The target was a CdiI immunity protein domain-containing protein from Micromonosporaceae.

Target sequence: METNSWKGHVNGILYGIQFDQALDDTVVTRVADGVLGGLYPGDRAETLDALDQALRYSGPLNDQAETHHSEESIRAFLGRLSTVLSTRG

Starting minibinder sequence: SLERLLDAFARVTGSEALVRLLLQENEEIMTPDAPKEDLRQQKRGQRRFVEVHVEDAAEERARRGEPVSRAELEEVEEALREVDAEIEALIQ

Predicted structure:
Amino acid sequence: METNSWKGHVNGILYGIQFDQALDDTVVTRVADGVLGGLYPGDRAETLDALDQALRYSGPLNDQAETHHSEESIRAFLGRLSTVLSTRG
Amino acid sequence: SLERLLDAFARVTGSEALVRLLLQENEEIMTPDAPKEDLRQQKRGQRRFVEVHVEDAAEERARRGEPVSRAELEEVEEALREVDAEIEALIQ
Repeated sequence: METNSWKGHVNGILYGIQFDQALDDTVVTRVADGVLGGLYPGDRAETLDALDQALRYSGPLNDQAETHHSEESIRAFLGRLSTVLSTRG
Repeated sequence: SLERLLDAFARVTGSEALVRLLLQENEEIMTPDAPKEDLRQQKRGQRRFVEVHVEDAAEERARRGEPVSRAELEEVEEALREVDAEIEALIQ
């Protein structure tokens, strides 16, 4: 029943932002709210663990979803998302 | 069709959250004015989403001793071929 790989968690997040023109703070907040509201298969802790693994992954993250966002943009977004989720209570 | 894909996907993943996410994002570009490129991107995203999560579920189910059956995989593959046909139709 559960998504258990960091790749699955990241794909779900990237799937949800594929049509956002820019990955700005509004998008970060929306996705963080979604994680905390149960829109994604992982809770806060599971999502943070997946983000940590993704940000350490040496290969391309943009292969995890069909997206026009650059690797640089994706990594910056995931880093900001991790920070927001880490500081929310 | 979408119903076939959702059913096959739900059977493999057993995840209400993933099914809801797949359905929700599939609906976000549901306007008659949407450019064909956006509709095609939506279908490619759907296809990749299903691929990633089926693979993830298969690995997890194997660890639990509940491997995905050939029949379950074939249902997913058939549904994905329908998605591929939809993508091809949008190129025209």

All structures and effects on binding described here were computed predictions, and none was measured.

In the first trial, swapping in G45R left a far weaker predicted binder than the starting design. Gly45, in helix 3 of the binder, had only grazed the target's Tyr15, Gln18 and Glu66, and with arginine there the binder could not be reliably placed. The site probably lacked room for a long, charged side chain. The starting design remained the incumbent, the best design so far.

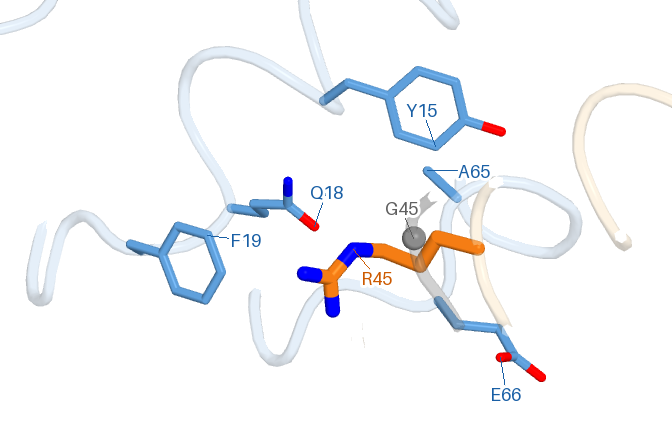
G45R, with the old side chain in gray, the new one in orange, and target residues including Tyr15, Gln18 and Glu66 in blue. These views use one predicted model apiece and draw its polar contacts as dashes; a bond that most other predictions lack is treated as absent in the text.

The prediction for R48G, also in helix 3, was a large loss in affinity. The binder's Arg48 had donated a hydrogen bond to the backbone of Asp63 and lain against Ala65 and Glu66, all in a target loop. Glycine has no side chain to supply these contacts, and no dependable model of the complex emerged.

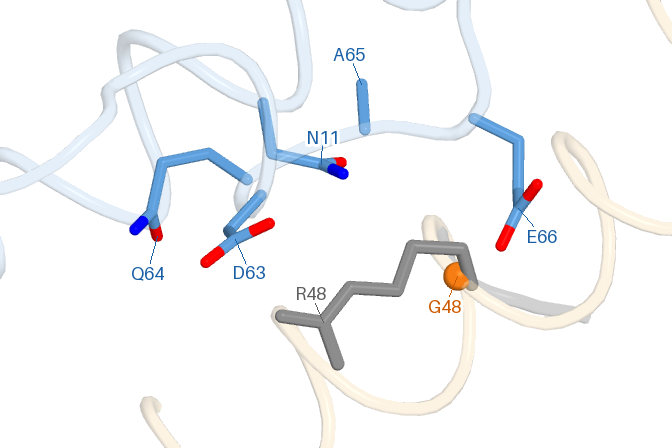
R48G, overlaid on the earlier design's pose, beside target residues Asp63, Ala65 and Glu66.

With Q46N, predicted affinity rose, and the variant became the incumbent. In helix 3, Gln46 had hardly touched the target's Tyr15, whereas the shorter asparagine hydrogen-bonded to it, as did the binder's Asn26. Better placement of polar groups around this tyrosine apparently outweighed the loss of hydrogen bonds from the binder's Leu22 backbone to Tyr15, and from its Asp56 and Glu60 to the target's Asn4.

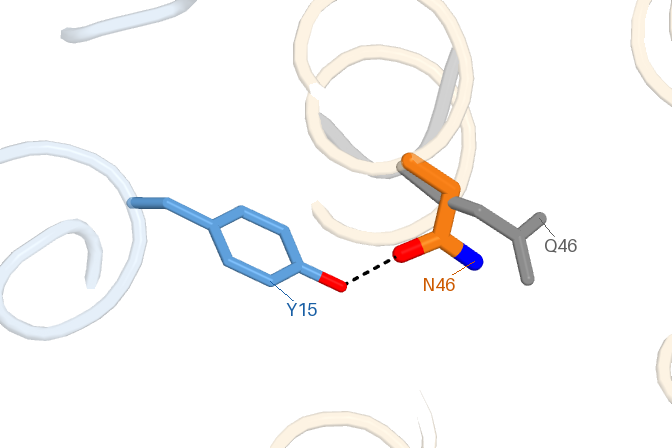
Q46N beside target residue Tyr15.

When the binder underwent R48W, its complex was predicted to form far less readily. Tryptophan retained contact with the target's Ala65 and Glu66 and reached Leu14 and Tyr15, but gave up the hydrogen bond to Asp63. The binder's Gln41 and His53 also lost bonds to the target backbone. Aromatic bulk seemed a poor substitute for these polar interactions.

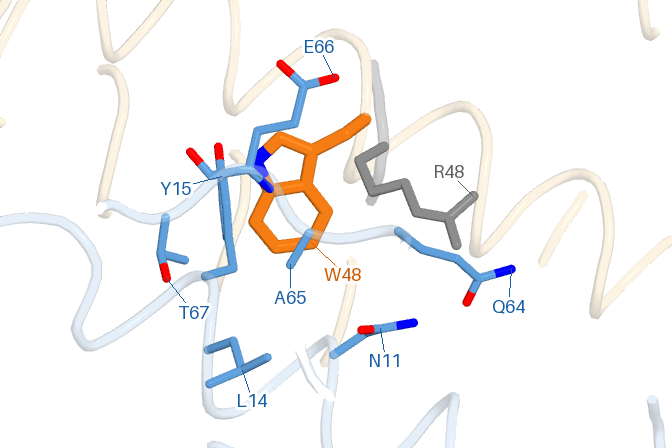
R48W among target residues Leu14, Tyr15, Ala65 and Glu66.

Introducing L22P produced a much weaker binder in the model. Leu22, in helix 2, had rested against the target's Tyr15, and the proline variant had no well-defined binding mode. Proline lacks the backbone hydrogen needed for helical bonding, so it may have distorted the helix as well as removing a contact.

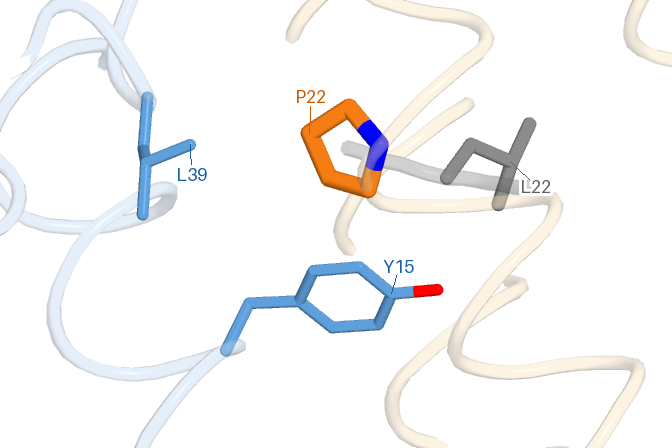
L22P, superimposed on the earlier design's pose, near target residues Tyr15 and Leu39.

For V52F, the computed outcome was a steep loss in affinity. Val52, in helix 3, had sat against Asn11 of a target helix, and with phenylalanine no convincing arrangement of the two proteins was found. The ring was plausibly too large for a space that suited valine.

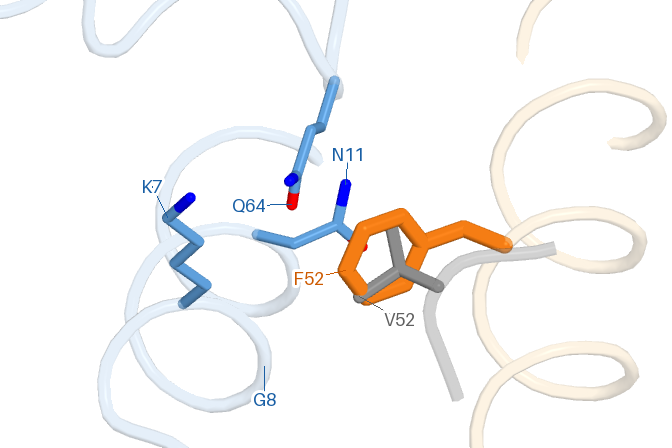
V52F with target residues Lys7, Gly8, Asn11 and Gln64.

With G45L, modelled affinity fell, though less severely than with arginine. Leucine packed against the target's Tyr15, Gln18 and Thr67, where glycine had made little contact. However, the binder's Gln41 lost its bond to Gln18 and its contact with target Phe19, and the binder's Arg44 left target Glu66. Both replacements suggested that bulk here disturbed the close approach of helix 3.

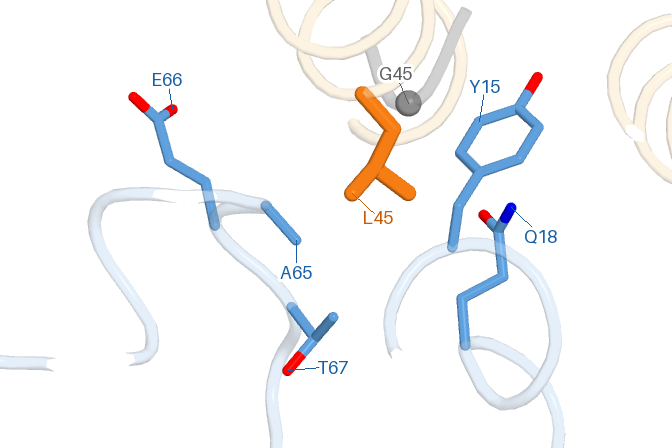
G45L facing target residues Tyr15, Gln18 and Thr67.

A binder carrying R48Q was expected to form its complex much less readily. No trustworthy placement on the target was obtained. Glutamine can donate hydrogen bonds, but it is shorter than arginine and uncharged, so engaging the target loop around Asp63 and Glu66 probably required reach, positive charge or both.

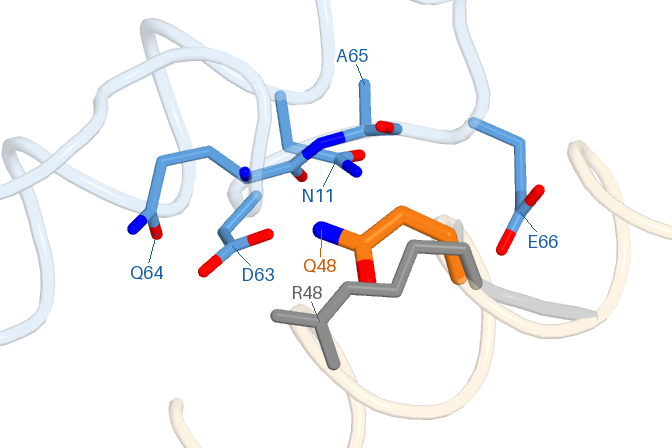
R48Q, laid onto the earlier design's pose, beside target residues Asp63 to Glu66.

Substituting E60Y gave a far weaker predicted binder, whose position on the target was uncertain. In the incumbent, Glu60 of helix 3 lay near the target's Glu2, so removing its negative charge might have relieved a repulsion. The contacts did not explain this result.

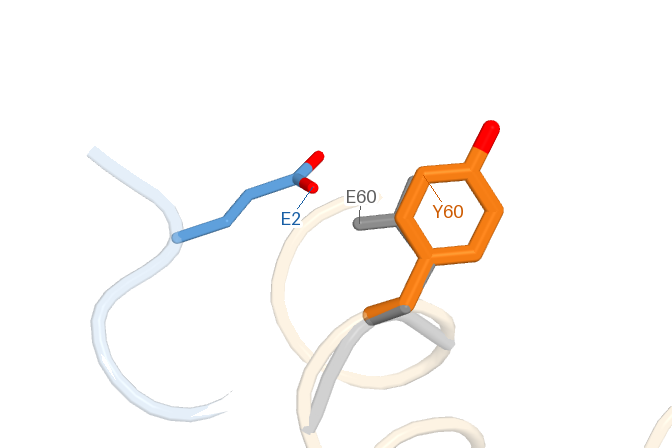
E60Y, overlaid on the earlier design's pose, near target residue Glu2.

The model pointed to a large loss in affinity for R20E. Arg20, in helix 2, had hydrogen-bonded to the backbone of the target's Gly38, whereas glutamate found no lasting partner. The binder's Arg44 and Arg48 also lost packing against target Glu66 and Ala65, respectively. The charge reversal may have mattered more than the hydrogen bond itself.

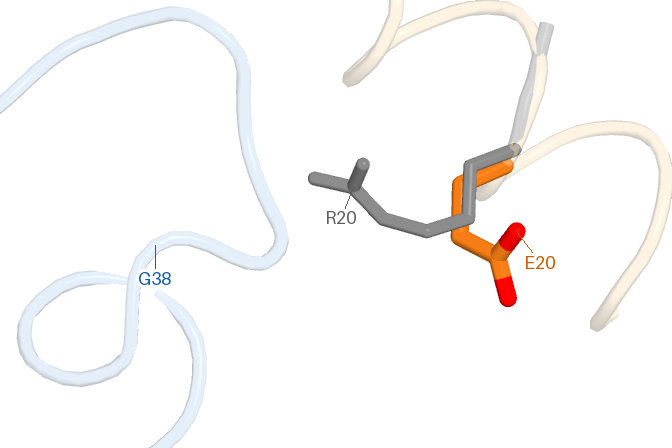
R20E beside target residue Gly38.

With Q42L, computed affinity rose, and the edit joined Q46N in the incumbent. Both side chains at this helix 3 position touched the target's Phe19, but nonpolar leucine was probably the better partner for an aromatic ring. Elsewhere, the binder's Ala17 and Gln41 gained packing against target Tyr40 and Gln18, respectively, while its Arg44, Phe49 and His53 gave up contacts.

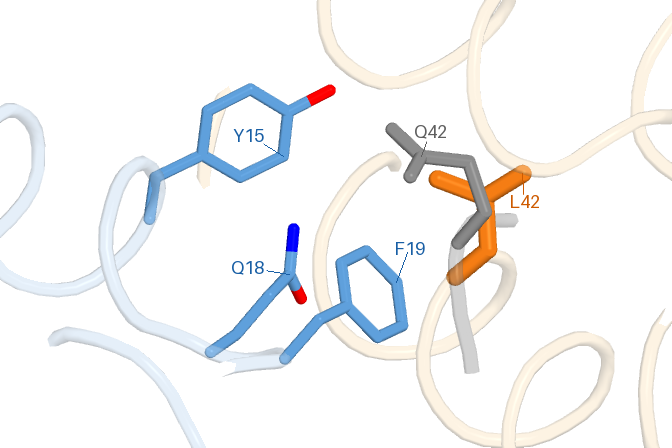
Q42L with target residues Tyr15, Gln18 and Phe19.

After Q41R, the complex was predicted to form about as readily as before, and the incumbent stood. Gln41, in helix 3, had hydrogen-bonded to the target's Gln18 and Glu66 backbone. Arginine lost those bonds but stayed against target Phe19 and reached His68, while the binder's Arg44 gained a salt bridge to Glu66. The gains and losses appeared to cancel.

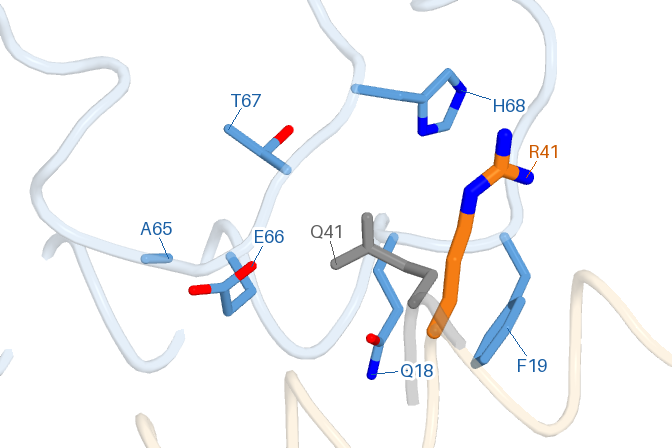
Q41R among target residues Gln18, Phe19, Glu66 and His68.

Swapping in D56H weakened predicted binding. Asp56, in helix 3, had hydrogen-bonded to the target's Thr3 and Ser5, whereas histidine merely brushed Ser5. A compact carboxylate is a good acceptor for hydroxyl groups, and the larger ring presumably could not reproduce its geometry.

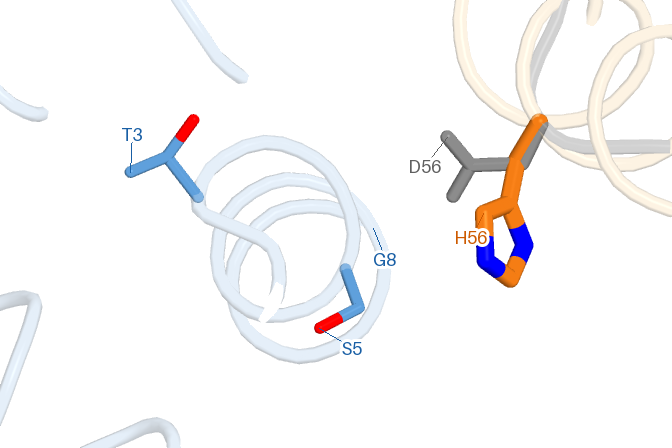
D56H near target residues Thr3, Ser5 and Gly8.

The prediction for D38Q was probably no real difference in affinity, and the edit was not kept. Aspartate and glutamine at this helix 3 position both lay against the target's Phe19, suggesting that the contact did not depend on charge. The binder's Arg20 lost its bond to target Gly38 without evident cost.

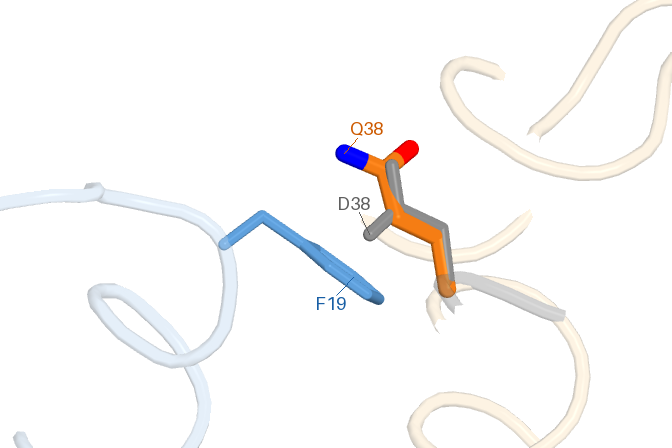
D38Q beside target residue Phe19.

With R48V, predicted affinity fell sharply. Valine touched the target's Asn11, whereas arginine in this incumbent had bonded to the Asp63 backbone and contacted Gln64 and Ala65. New bonds from the binder's Gln41 and Arg44 to that loop's backbone did not compensate. Like the earlier replacements, this implied a specific need for arginine's long, charged side chain.

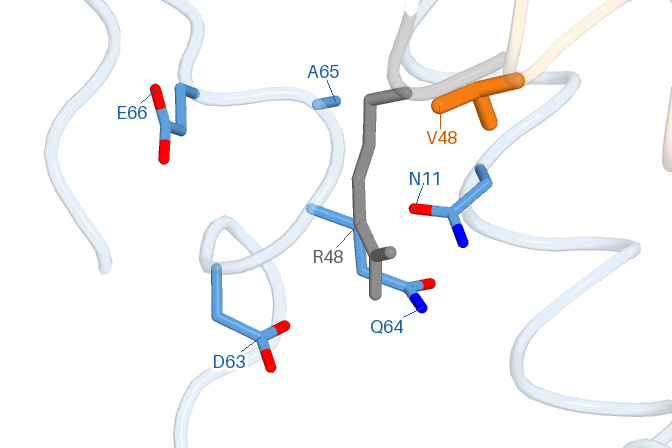
R48V with target residues Asn11, Asp63, Gln64 and Ala65.

When the binder underwent H53Q, its complex was predicted to form more readily, and the edit was carried forward. His53, in helix 3, had touched the target's Gly8 and hydrogen-bonded to Asn11. Glutamine kept the latter bond and added one to the Gly8 backbone, perhaps because its flexible amide could serve both partners. The binder's Arg44 and Arg48 regained contact with target Glu66, and its Phe49 with target Gly12, although its Arg20 lost the bond to Gly38.

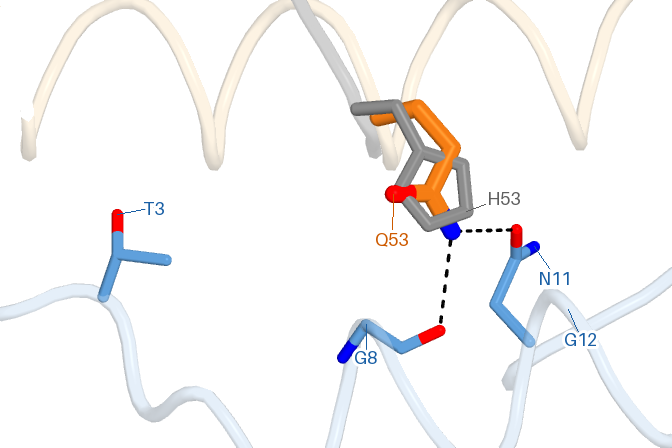
H53Q facing target residues Gly8, Asn11 and Gly12.

Introducing L42F left a far weaker binder in the model. Leucine had contacted the target's Phe19, and phenylalanine extended to Tyr15 and Gln18 as well. Meanwhile, the binder's Asp38 and Gln41 came away from Phe19, and Gln41 lost its bond to Gln18. The larger ring seemed to crowd out its neighbors.

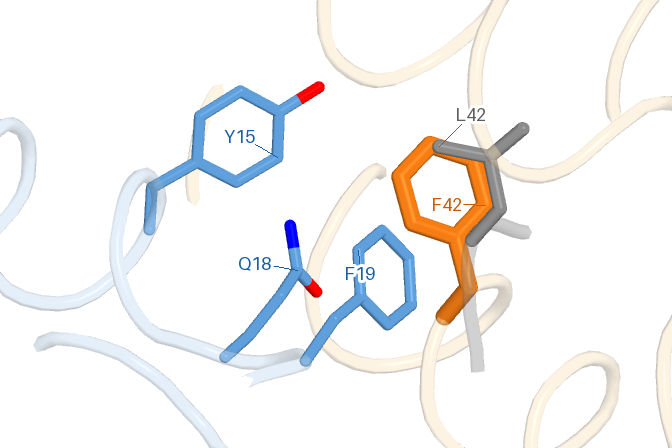
L42F among target residues Tyr15, Gln18 and Phe19.

For I29M, the model indicated little or no change in affinity, and the incumbent was retained. Methionine, like isoleucine, met the target's Phe19 from helix 2, and no other contact changed. Either hydrophobic side chain appeared adequate to cover this part of the ring.

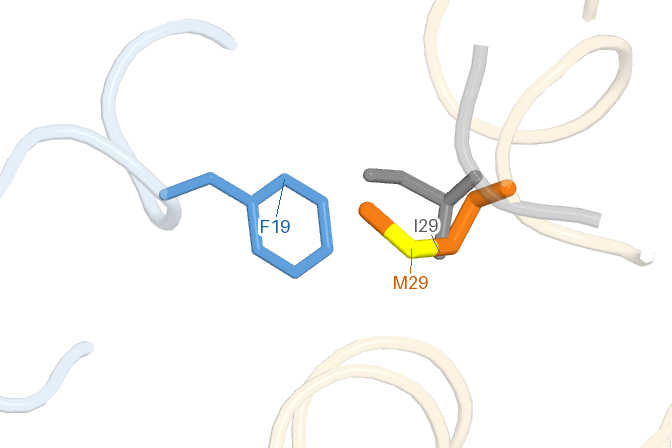
I29M beside target residue Phe19.

With F49L, predicted affinity stayed about where it was, so the edit was not adopted. Phe49, in helix 3, had covered the target's Gly12 and Tyr15, and leucine kept only the Tyr15 contact. The binder's Glu25 lost a hydrogen bond to target Gln18, while its Arg44 and Arg48 gained bonds to target Glu66 and Asn11, respectively. An aromatic ring therefore seemed dispensable here.

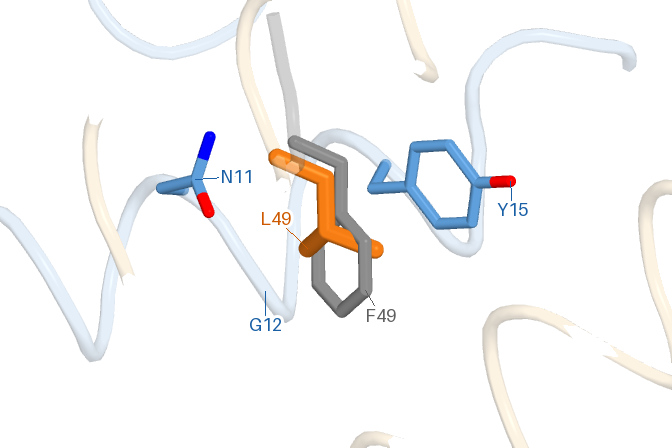
F49L with target residues Asn11, Gly12 and Tyr15.

The best design overall was Q42L/Q46N/H53Q, which had a confidently modelled interface and was predicted to bind far better than the starting design.

Final sequence: SLERLLDAFARVTGSEALVRLLLQENEEIMTPDAPKEDLRQLKRGNRRFVEVQVEDAAEERARRGEPVSRAELEEVEEALREVDAEIEALIQ

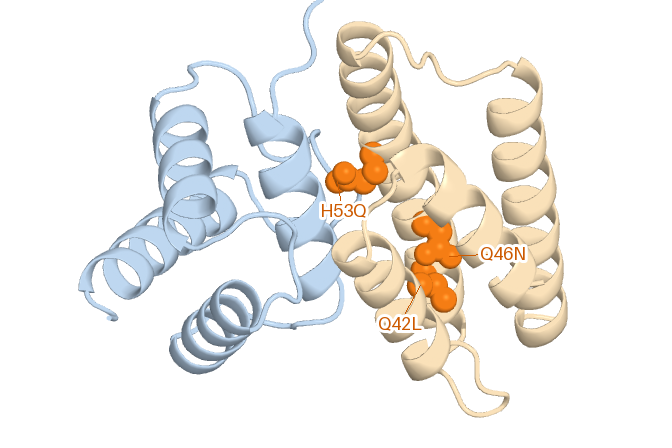
The whole final complex, with the target in pale blue, the binder in pale orange and the Q42L/Q46N/H53Q side chains as orange spheres.

Taken together, the predictions favored a binder whose helices 2 and 3 surrounded the target's Tyr15 and Phe19 and hydrogen-bonded to nearby target backbone. Tyr15 was best served by packing from the binder's Leu21 and Phe49, with hydrogen bonds from Asn26 and Asn46. Phe19 suited medium-sized hydrophobic partners, namely leucine at binder position 42 and isoleucine or methionine at 29. The preferred polar anchors were Arg48 for the target loop around Asp63, and Gln53 for the target's Gly8 and Asn11. Binder positions 38, 41 and 49 tolerated the alternatives tried.

The predictions disfavored every tested replacement of the binder's Arg48, bulk in place of Gly45, phenylalanine at 42 or 52, and proline at 22. They also argued against reversing the charge of Arg20 or exchanging Asp56 and Glu60 for histidine and tyrosine, respectively. Larger side chains that touched more of the target tended to fare worse when they displaced existing hydrogen bonds, so the favored residue was generally one that fitted its site and left its neighbors in place.